Redesigning a minibinder for an Rrf2 family regulator, one mutant at a time

The target is an Rrf2 family transcriptional regulator from Alkalispirochaeta, possibly a single domain of it.

Target sequence: MWSQKTRYALRAMIHLSLQGDRRVPAGDISRRCGIPRKYLETIMADLRRGGLVESSRGKTGGYRARKDPSTIVLADILELMEPELLRISPWEPEGGAEEPFLERFQRAFIEKARGATLAEAILQWQTLRNASDYSI

Starting binder sequence: SIDDLDEIIVILEKMLLRIMKEEFKKLIKGLRKMESLTPETKKKMIRKVNKFIKKLERALEDSAFIDESIGKEYVELLKELAKELAEARRRAQQ

The predicted pose of the binder on its target:
Amino acid sequence: MWSQKTRYALRAMIHLSLQGDRRVPAGDISRRCGIPRKYLETIMADLRRGGLVESSRGKTGGYRARKDPSTIVLADILELMEPELLRISPWEPEGGAEEPFLERFQRAFIEKARGATLAEAILQWQTLRNASDYSI
Amino acid sequence: SIDDLDEIIVILEKMLLRIMKEEFKKLIKGLRKMESLTPETKKKMIRKVNKFIKKLERALEDSAFIDESIGKEYVELLKELAKELAEARRRAQQ
């Protein structure tokens, strides 16, 4: 579905969300998320520019999610990493009449997509694992 | 583990797929009710929505990391949406 870069960004954001306030060194992110070093700096720079992660200065540099996982939404990550994916084709001036309806659809879709939060996905994942563990 | 992270990504994908289906159905229902639009305007809307659907369909089909069962679900949803769009096109043409 997503580009490889976007999948890496999602892995990083989920991993950091699971670490809470703990700072995670870049090497640990690479290893724990399976992100090749050649992509890591670009991905983390994009996430930092988007306000999704913060880094600390110093000798090692570490990362953590800037926001609580309940406020980190899939749509924000996608708008940052796949800016044209969720957009209906650019409008041309000649039509006019259909543009307000397409814009309303696009806006409604993005607004509903904001209900897909990392916290909700993690909660569903935890519930499924607990149910599976008990069934064995 | 990396597998755990990818499982959570699959859950996010399922959430987005459900939202896409619901909002697209609303669009198609709304388009059927738009008597104030000319046939040419409706045709333009259908073409633009069809382009959007095909862009998303290609993105879903190009994903190497979609679990096989999730990939099948995505394909079935896209087929359903394509059928609804084709029906809306026929009615708009009258």

Everything below, structures and rankings alike, comes from computational prediction; no binding has been measured.

1. Q: The starting design is the first parent, and the first mutant carries D3E and F24L, both in the binder's helix 1. D3 has no lasting contact with the target, and F24 only grazes the target's F105. Does swapping an acid for a longer acid, and an aromatic ring for a smaller aliphatic side chain, change the ranking?
A: Hardly at all: the mutant ranks level with the parent, which stays in place. E3 still finds no partner, and L24 grazes F105 much as the phenylalanine did. Elsewhere the binder's I9 gains R11, while L16 loses F109 and L56 loses L85. With so little changed at the two sites, a flat result is unsurprising.

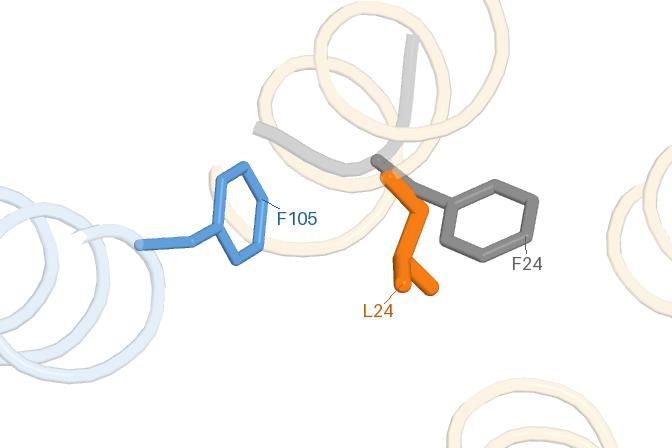
Close-up of F24L beside the target's F105, with the old side chain in gray, the new one in orange and the target residue in blue. In every panel, a dashed line is a polar contact in that particular model; some don't hold up in repeat predictions, and the text doesn't count them.

2. Q: The next mutant brings D4M and I11V, again in helix 1. D4 lies against the target's W125 and forms a salt bridge with R129, while I11 contacts A121, Q124 and W125. What happens when the charge goes and the isoleucine is trimmed?
A: The prediction puts the two designs about even, so the parent is kept. M4 holds on to W125 but, being uncharged, cannot pair with R129. V11 keeps all three of its neighbors. The R129 salt bridge may contribute little here, though a second substitution could be masking a cost.

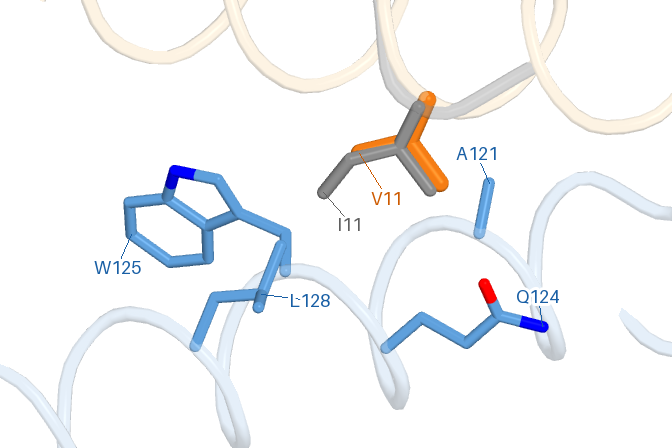
Close-up of I11V with the target's A121, Q124, W125 and L128.

3. Q: Four substitutions arrive together: D4S in helix 1, E68D in a loop, and S69K and Y74G in helix 3. D4 has the W125 contact and R129 salt bridge already described; E68, S69 and Y74 have no steady target contact. Is the parent improved by the set?
A: Yes, this mutant ranks better and becomes the new parent, carrying all four changes. S4 still touches W125 without the salt bridge, the backbone of D68 now hydrogen-bonds with the backbone of W2, K69 brushes M1, and G74 touches nothing. The binder also shifts its pose, giving I9 new contacts with W2, R7 and R11, while T41 lets go of A97 and E98. The new contacts around W2 may help, but the credit cannot be divided among the four.

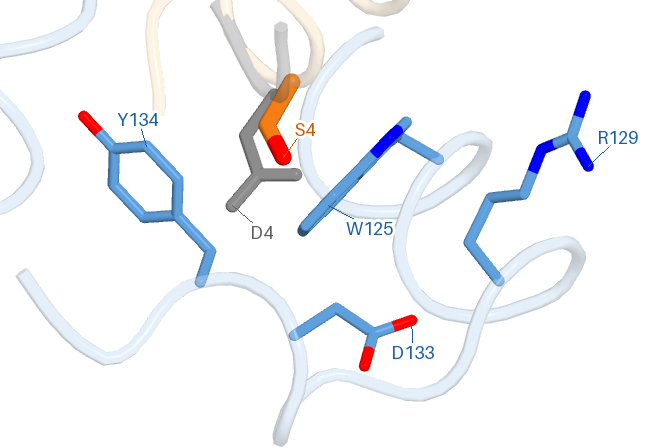
Close-up of D4S with the target's W125, R129, D133 and Y134.

4. Q: This mutant tests E13D and E23V, two acids on helix 1. In the current parent, the side chain of E13 hydrogen-bonds to the backbone of M1, contacts M1 and W2, and forms a salt bridge with R7. E23 lies against F105 and F109 and pairs with K112. Can a shorter acid and a small hydrophobic residue do the same work?
A: The mutant is predicted to bind worse, and the parent stays. D13 keeps W2, with a hydrogen bond to it, but loses M1 and R7. V23 still touches F105, F109 and K112, yet has no charge to offer the lysine. The lost charge pairs may contribute, but the pose also moves, and neither substitution can be blamed alone.

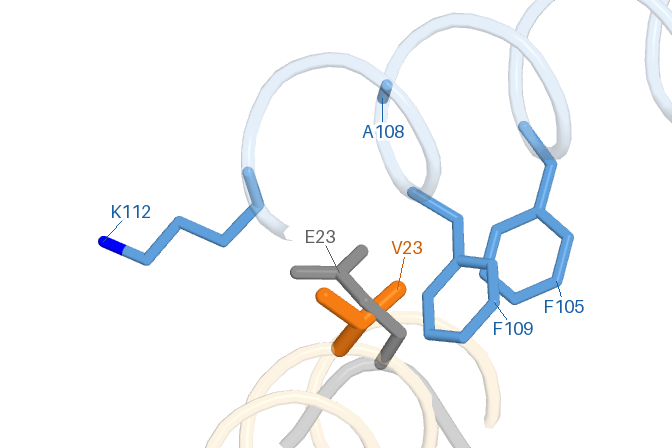
Close-up of E23V with the target's F105, A108, F109 and K112.

5. Q: Now come I8V and L27Y on helix 1. I8 sits among I14, A121, I122 and W125, and L27 contacts F101 and F105. Does a slightly smaller residue at one site and a bulky aromatic at the other matter?
A: Neither design pulls ahead in the prediction, and the parent is unchanged. V8 retains all four contacts, as a similar hydrophobic residue might. Y27 keeps F101 but gives up F105. Farther along, A82 picks up L102 just as L85 loses it.

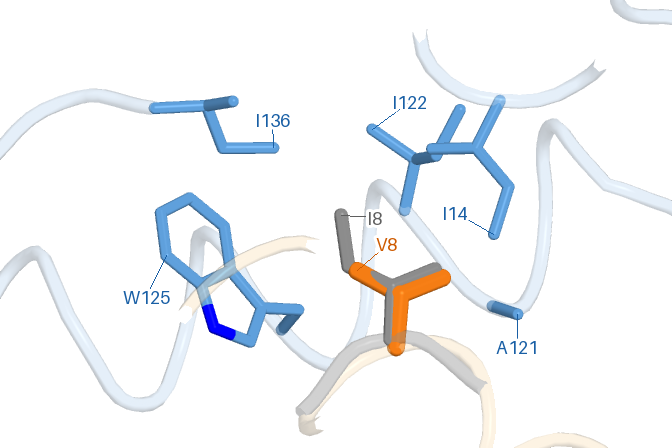
Close-up of I8V with the target's I14, A121, I122, W125 and I136.

6. Q: F24L returns, this time alone and on the newer parent, where F24 makes a firmer contact with F105. Does the change of background alter its effect?
A: It comes out ahead in the prediction, so L24 joins the parent. The leucine still lies against F105, and the only other change is that M15 reaches Q124. These contacts do not really explain the gain. The same substitution made no difference when paired with D3E on the starting design, a reminder that an effect can depend on its surroundings.

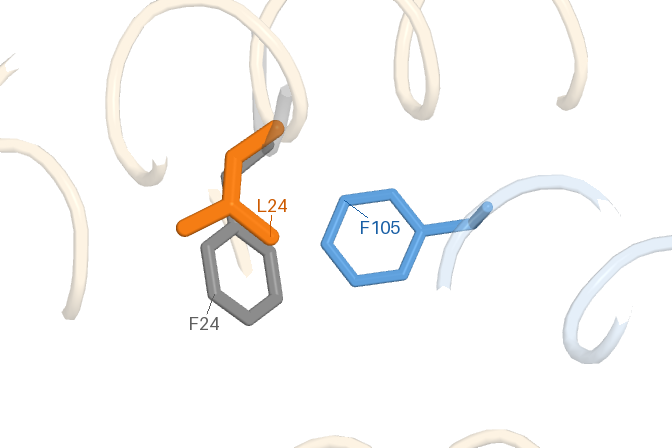
Close-up of F24L with the target's F105.

7. Q: Two glycines in helix 3 are replaced, by G71A and G74Y. The backbone of G71 hydrogen-bonds with the backbone of M1, while G74 touches nothing. The second change restores the tyrosine of the starting design, which had no steady contact there. What do side chains add at these sites now?
A: The pair is predicted to strengthen binding, and both substitutions pass to the new parent. A71 keeps its backbone bond and adds contacts with M1 and L85. Y74 now lies against L85, F105 and F109 and hydrogen-bonds to Q106. V75 gains E84 and P90, although E23 loses its salt bridge with K112. A likely reason is that an aromatic ring with a polar hydroxyl offers this mixed surface far more than glycine can, but the two changes were not separated.

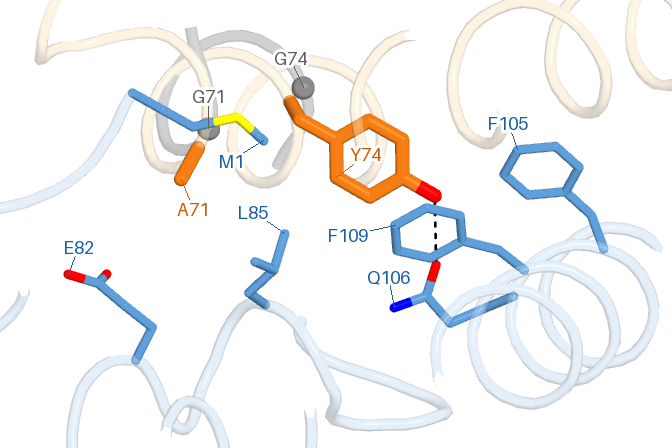
Close-up of G71A and G74Y with the target's M1, E82, L85, F105, Q106 and F109.

8. Q: Four substitutions are combined: L16M in helix 1, M34I in a loop, and A71I and R89L in helix 3. L16 nestles among M1, W2, L74, F109 and A113; M34 touches F101; A71 has its backbone bond to M1 and contacts with M1 and L85; R89 forms a salt bridge with E99. Can other hydrophobic residues take over?
A: The combination ranks worse, leaving the parent as it was. M16 keeps W2 and L74 and gains L78, but loses M1, F109 and A113. I34 holds F101, I71 trades M1 for W2, and L89, having no charge, merely brushes E99. The backbone bonds from D68 and I70 also disappear. Weaker anchoring around M1 and the lost charge pair are plausible causes, with no way to rank them.

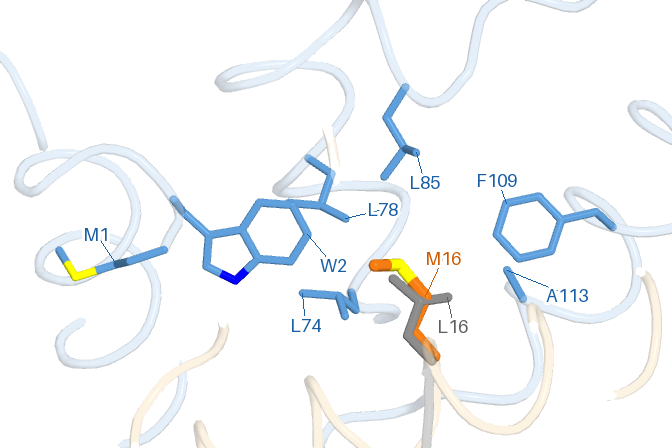
Close-up of L16M with the target's M1, W2, L74, L78, L85, F109 and A113.

9. Q: E13K reverses a charge on helix 1, on its own. In this parent, the E13 side chain hydrogen-bonds to the backbone of M1 and rests against M1 and W2; its earlier salt bridge with R7 is no longer present. Is the acid needed?
A: Apparently not, since the mutant and its parent rank about the same, and the parent is retained. K13 gives up the hydrogen bond but still covers M1 and W2. Lysine's long side chain may make up for what is lost. I70 loses its backbone bond with M1, while I19 gains A113.

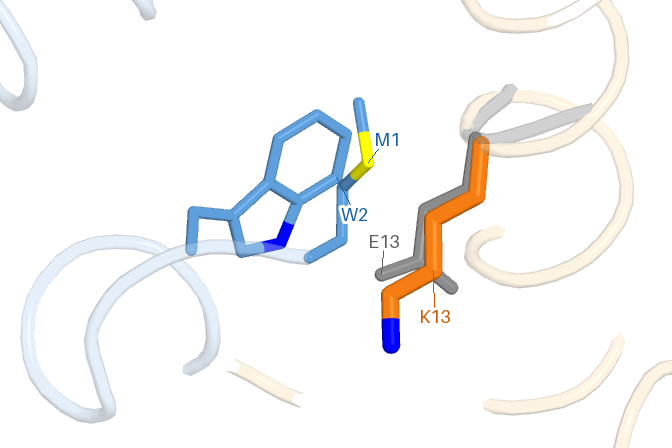
Close-up of E13K with the target's M1 and W2.

10. Q: Next are I2S, I8V and L27I in helix 1, with K69Y in helix 3. I2 contacts C33 and G34, I8 has its usual four neighbors, L27 meets F101 and F105, and K69 brushes M1. Do these changes add up to anything?
A: The ranking barely moves, and the parent holds. S2 only skims R11, R32, C33 and G34, V8 and I27 keep the contacts they inherited, and Y69 still just brushes M1. E22 gains a salt bridge with K112, while E23, L24 and Y74 all lose F105. Gains and losses may offset one another.

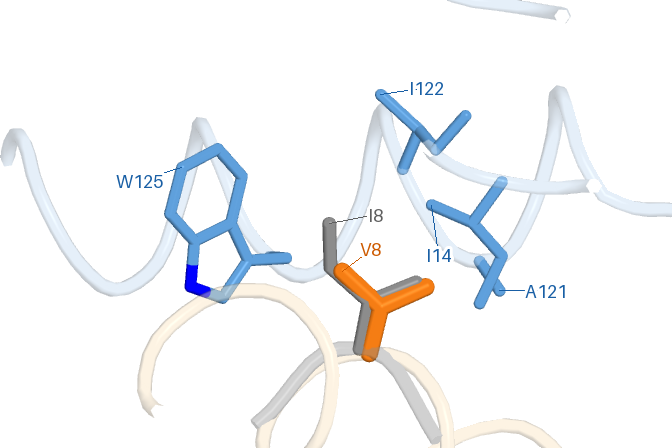
Close-up of I8V with the target's I14, A121, I122 and W125.

11. Q: I2V tests the start of helix 1 by itself, trimming the side chain that touches C33 and G34. Is that bulk important?
A: The two designs are predicted to bind about equally well, so nothing is carried forward. V2 keeps C33 and loses G34. Both residues are hydrophobic and differ little in size, which fits a small effect.

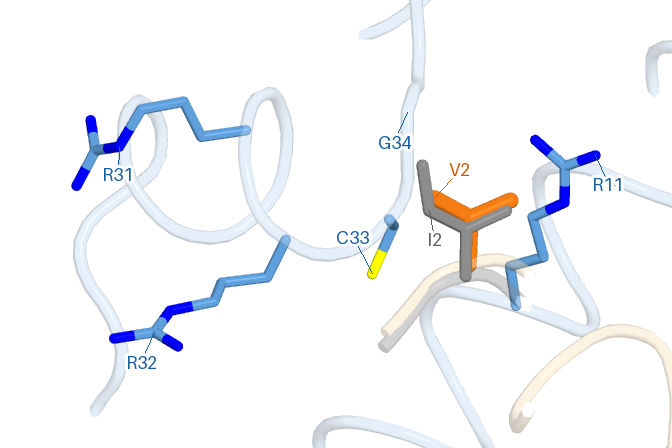
Close-up of I2V with the target's R11, R31, R32, C33 and G34.

12. Q: Position 2 goes the other way with I2W, joined by E7M. I2 touches C33 and G34, and E7 hydrogen-bonds to W125. Does a large aromatic residue pay off here?
A: No advantage appears: the mutant lands level with the parent, which remains. W2 adds R11 to the two original contacts, while M7, unable to hydrogen-bond through its side chain as glutamate can, only skims W125. The added contact and the lost bond may cancel, though the pairing leaves that unproven.

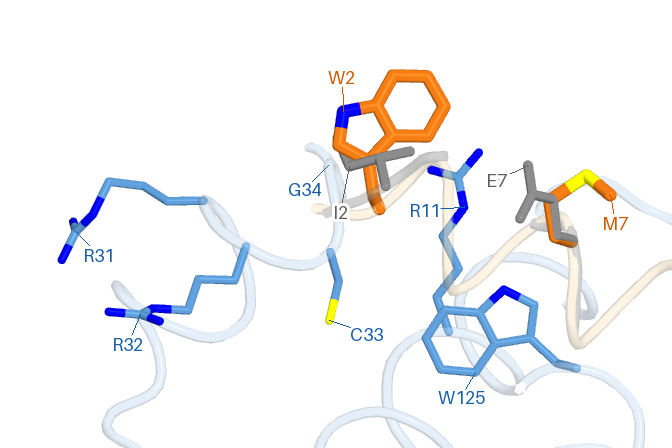
Close-up of I2W and E7M with the target's R11, R31, R32, C33, G34 and W125.

13. Q: This mutant has I2L and I11F. I2 sits by C33 and G34, and I11 by A121, Q124 and W125. Would a bigger ring at position 11 find more to hold?
A: It does find more, but the predicted ranking stays flat and so does the parent. F11 keeps its three contacts and adds L128. L2 gains R11 and loses G34. More contacts do not guarantee a better prediction.

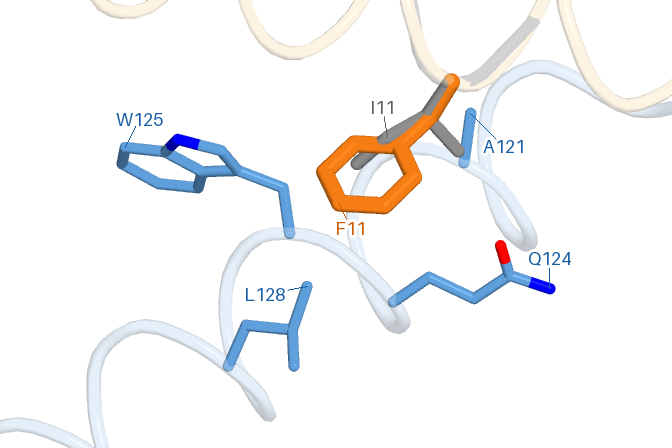
Close-up of I11F with the target's A121, Q124, W125 and L128.

14. Q: L27A, alone, cuts back a leucine that touches F101 and F105. How much does that side chain contribute?
A: Little that the prediction can detect, as the mutant matches the parent and does not replace it. A27 keeps F105 and loses F101, as its smaller size would suggest. L31 and M34 also contact F101 in the parent, so the lost contact may be partly covered.

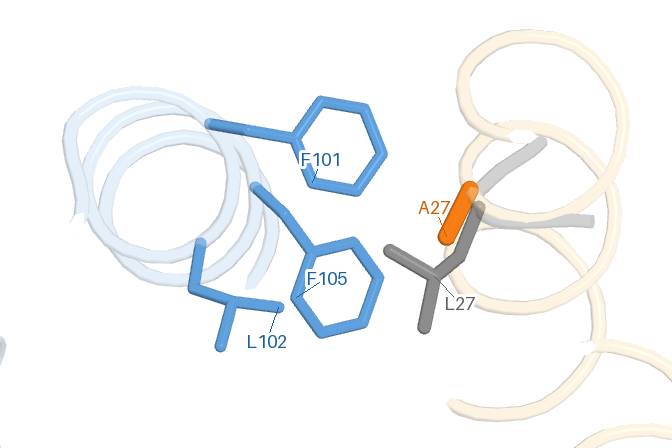
Close-up of L27A with the target's F101, L102 and F105.

15. Q: I2T and L24V come together on helix 1. I2 contacts C33 and G34, and L24 lies against F105. Does it matter if both contacts are thinned?
A: Again there is no clear difference, and the parent continues. T2 skims R11, R32, C33 and G34 without settling on any, and V24 just grazes F105. I19 gains A113. Both sites appear to tolerate smaller side chains.

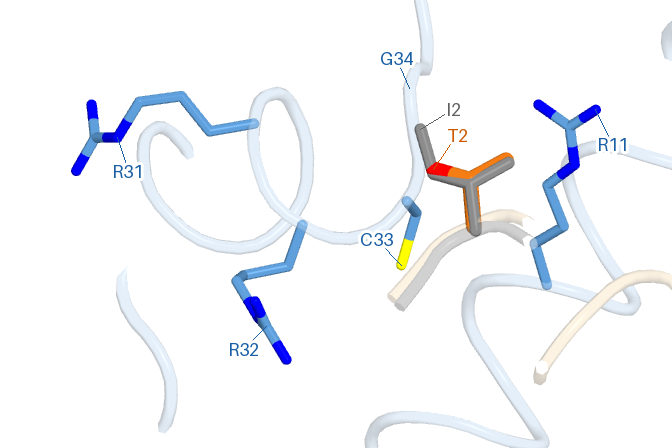
Close-up of I2T with the target's R11, R31, R32, C33 and G34.

16. Q: I8V, seen twice in company, is now tested alone. I8 contacts I14, A121, I122 and W125. Does the missing bulk show?
A: Not in the ranking, which is about even, and the parent is kept. V8 loses I122 but holds the other three, while E13 gains a hydrogen bond to W2. A modest trim within the same hydrophobic chemistry seems acceptable.

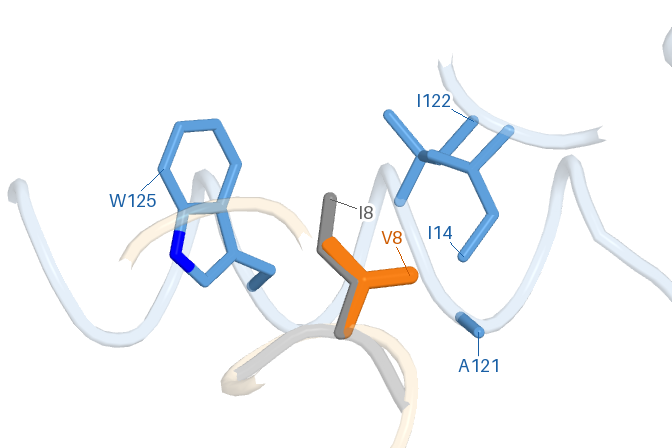
Close-up of I8V with the target's I14, A121, I122 and W125.

17. Q: I8Y and L16F put aromatic rings at two sites on helix 1. I8 has the four neighbors just named, and L16 sits among M1, W2, L74, F109 and A113. Can the target accommodate both rings?
A: This mutant falls far behind in the prediction, and the parent stands. Y8 loses A121. F16 keeps every old contact and adds L78 and L86, yet the pose shifts: S4 leaves W125, and I9 leaves R11 and I14. The extra bulk probably disturbs how helix 1 sits, though the pair does not show which ring is responsible.

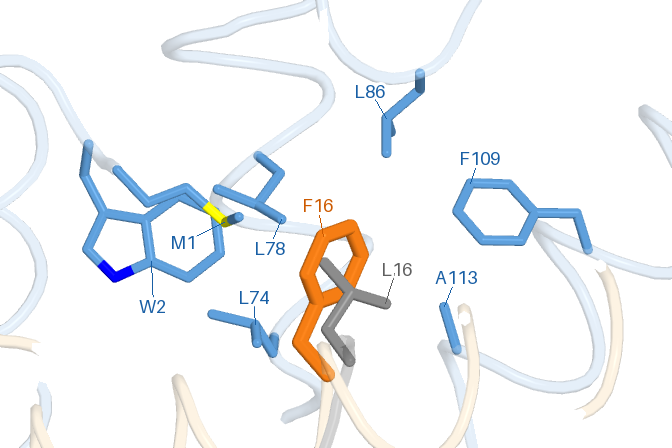
Close-up of L16F with the target's M1, W2, L74, L78, L86, F109 and A113.

The overall best is therefore the parent from mutant 7. It differs from the starting design by D4S, F24L, E68D, S69K and G71A, with Y74 back in its original place, and it ranks far better than that design in the prediction.

Final binder sequence: SIDSLDEIIVILEKMLLRIMKEELKKLIKGLRKMESLTPETKKKMIRKVNKFIKKLERALEDSAFIDDKIAKEYVELLKELAKELAEARRRAQQ

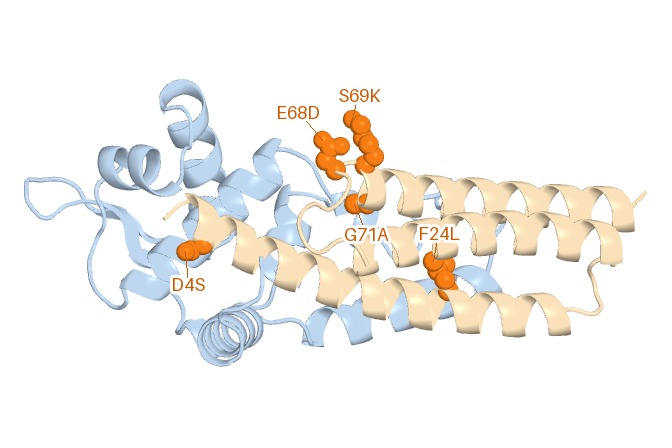
The whole final complex, with the target in pale blue, the binder in pale orange and the side chains that differ from the start as orange spheres.

What this target wants from a binder

The predictions favor a mostly hydrophobic helix 1. Its residues L5, I8, I9, I11, L12, M15 and L16 lie along a target surface that includes I14, L74, A121 and W125. Medium-sized aliphatic side chains suit it. Valine is tolerated at position 8, and both valine and phenylalanine at 11, although the changes at 11 were tested only in company. Leucine is the safest choice at 16: methionine and phenylalanine both appear in mutants that rank worse, though never alone. Tyrosine at 8 is best avoided for the same qualified reason.

The edges are more forgiving. Position 2 accepts small, polar or large residues with little predicted change, and position 27 accepts alanine. At 24, leucine is favored over phenylalanine in the improved background.

Helix 3 should fill its side of the interface. Y74 meets L85, F105, F109 and Q106, and a small alanine at 71 leaves room for the backbone bond to M1. Isoleucine at 71 appears only in a losing combination. The backbone bonds from positions 66 to 68, 70 and 71 to the target's M1 and W2 also look worth preserving.

Charge should match the local surface. Basic K79 and R89 face the target's acidic E84 and E99, and acidic D6 faces R11. Removing R89's charge coincides with a worse ranking, but among other changes. Not every polar contact is essential: the D4 pairing with R129 and the E13 bond to M1 can both go without a clear predicted penalty. K26, close to the target's K112, is an untested like-charge clash where a neutral or acidic residue would be reasonable to try.

Above all, the predictions favor fit over contact count, and testing substitutions singly before trusting an explanation.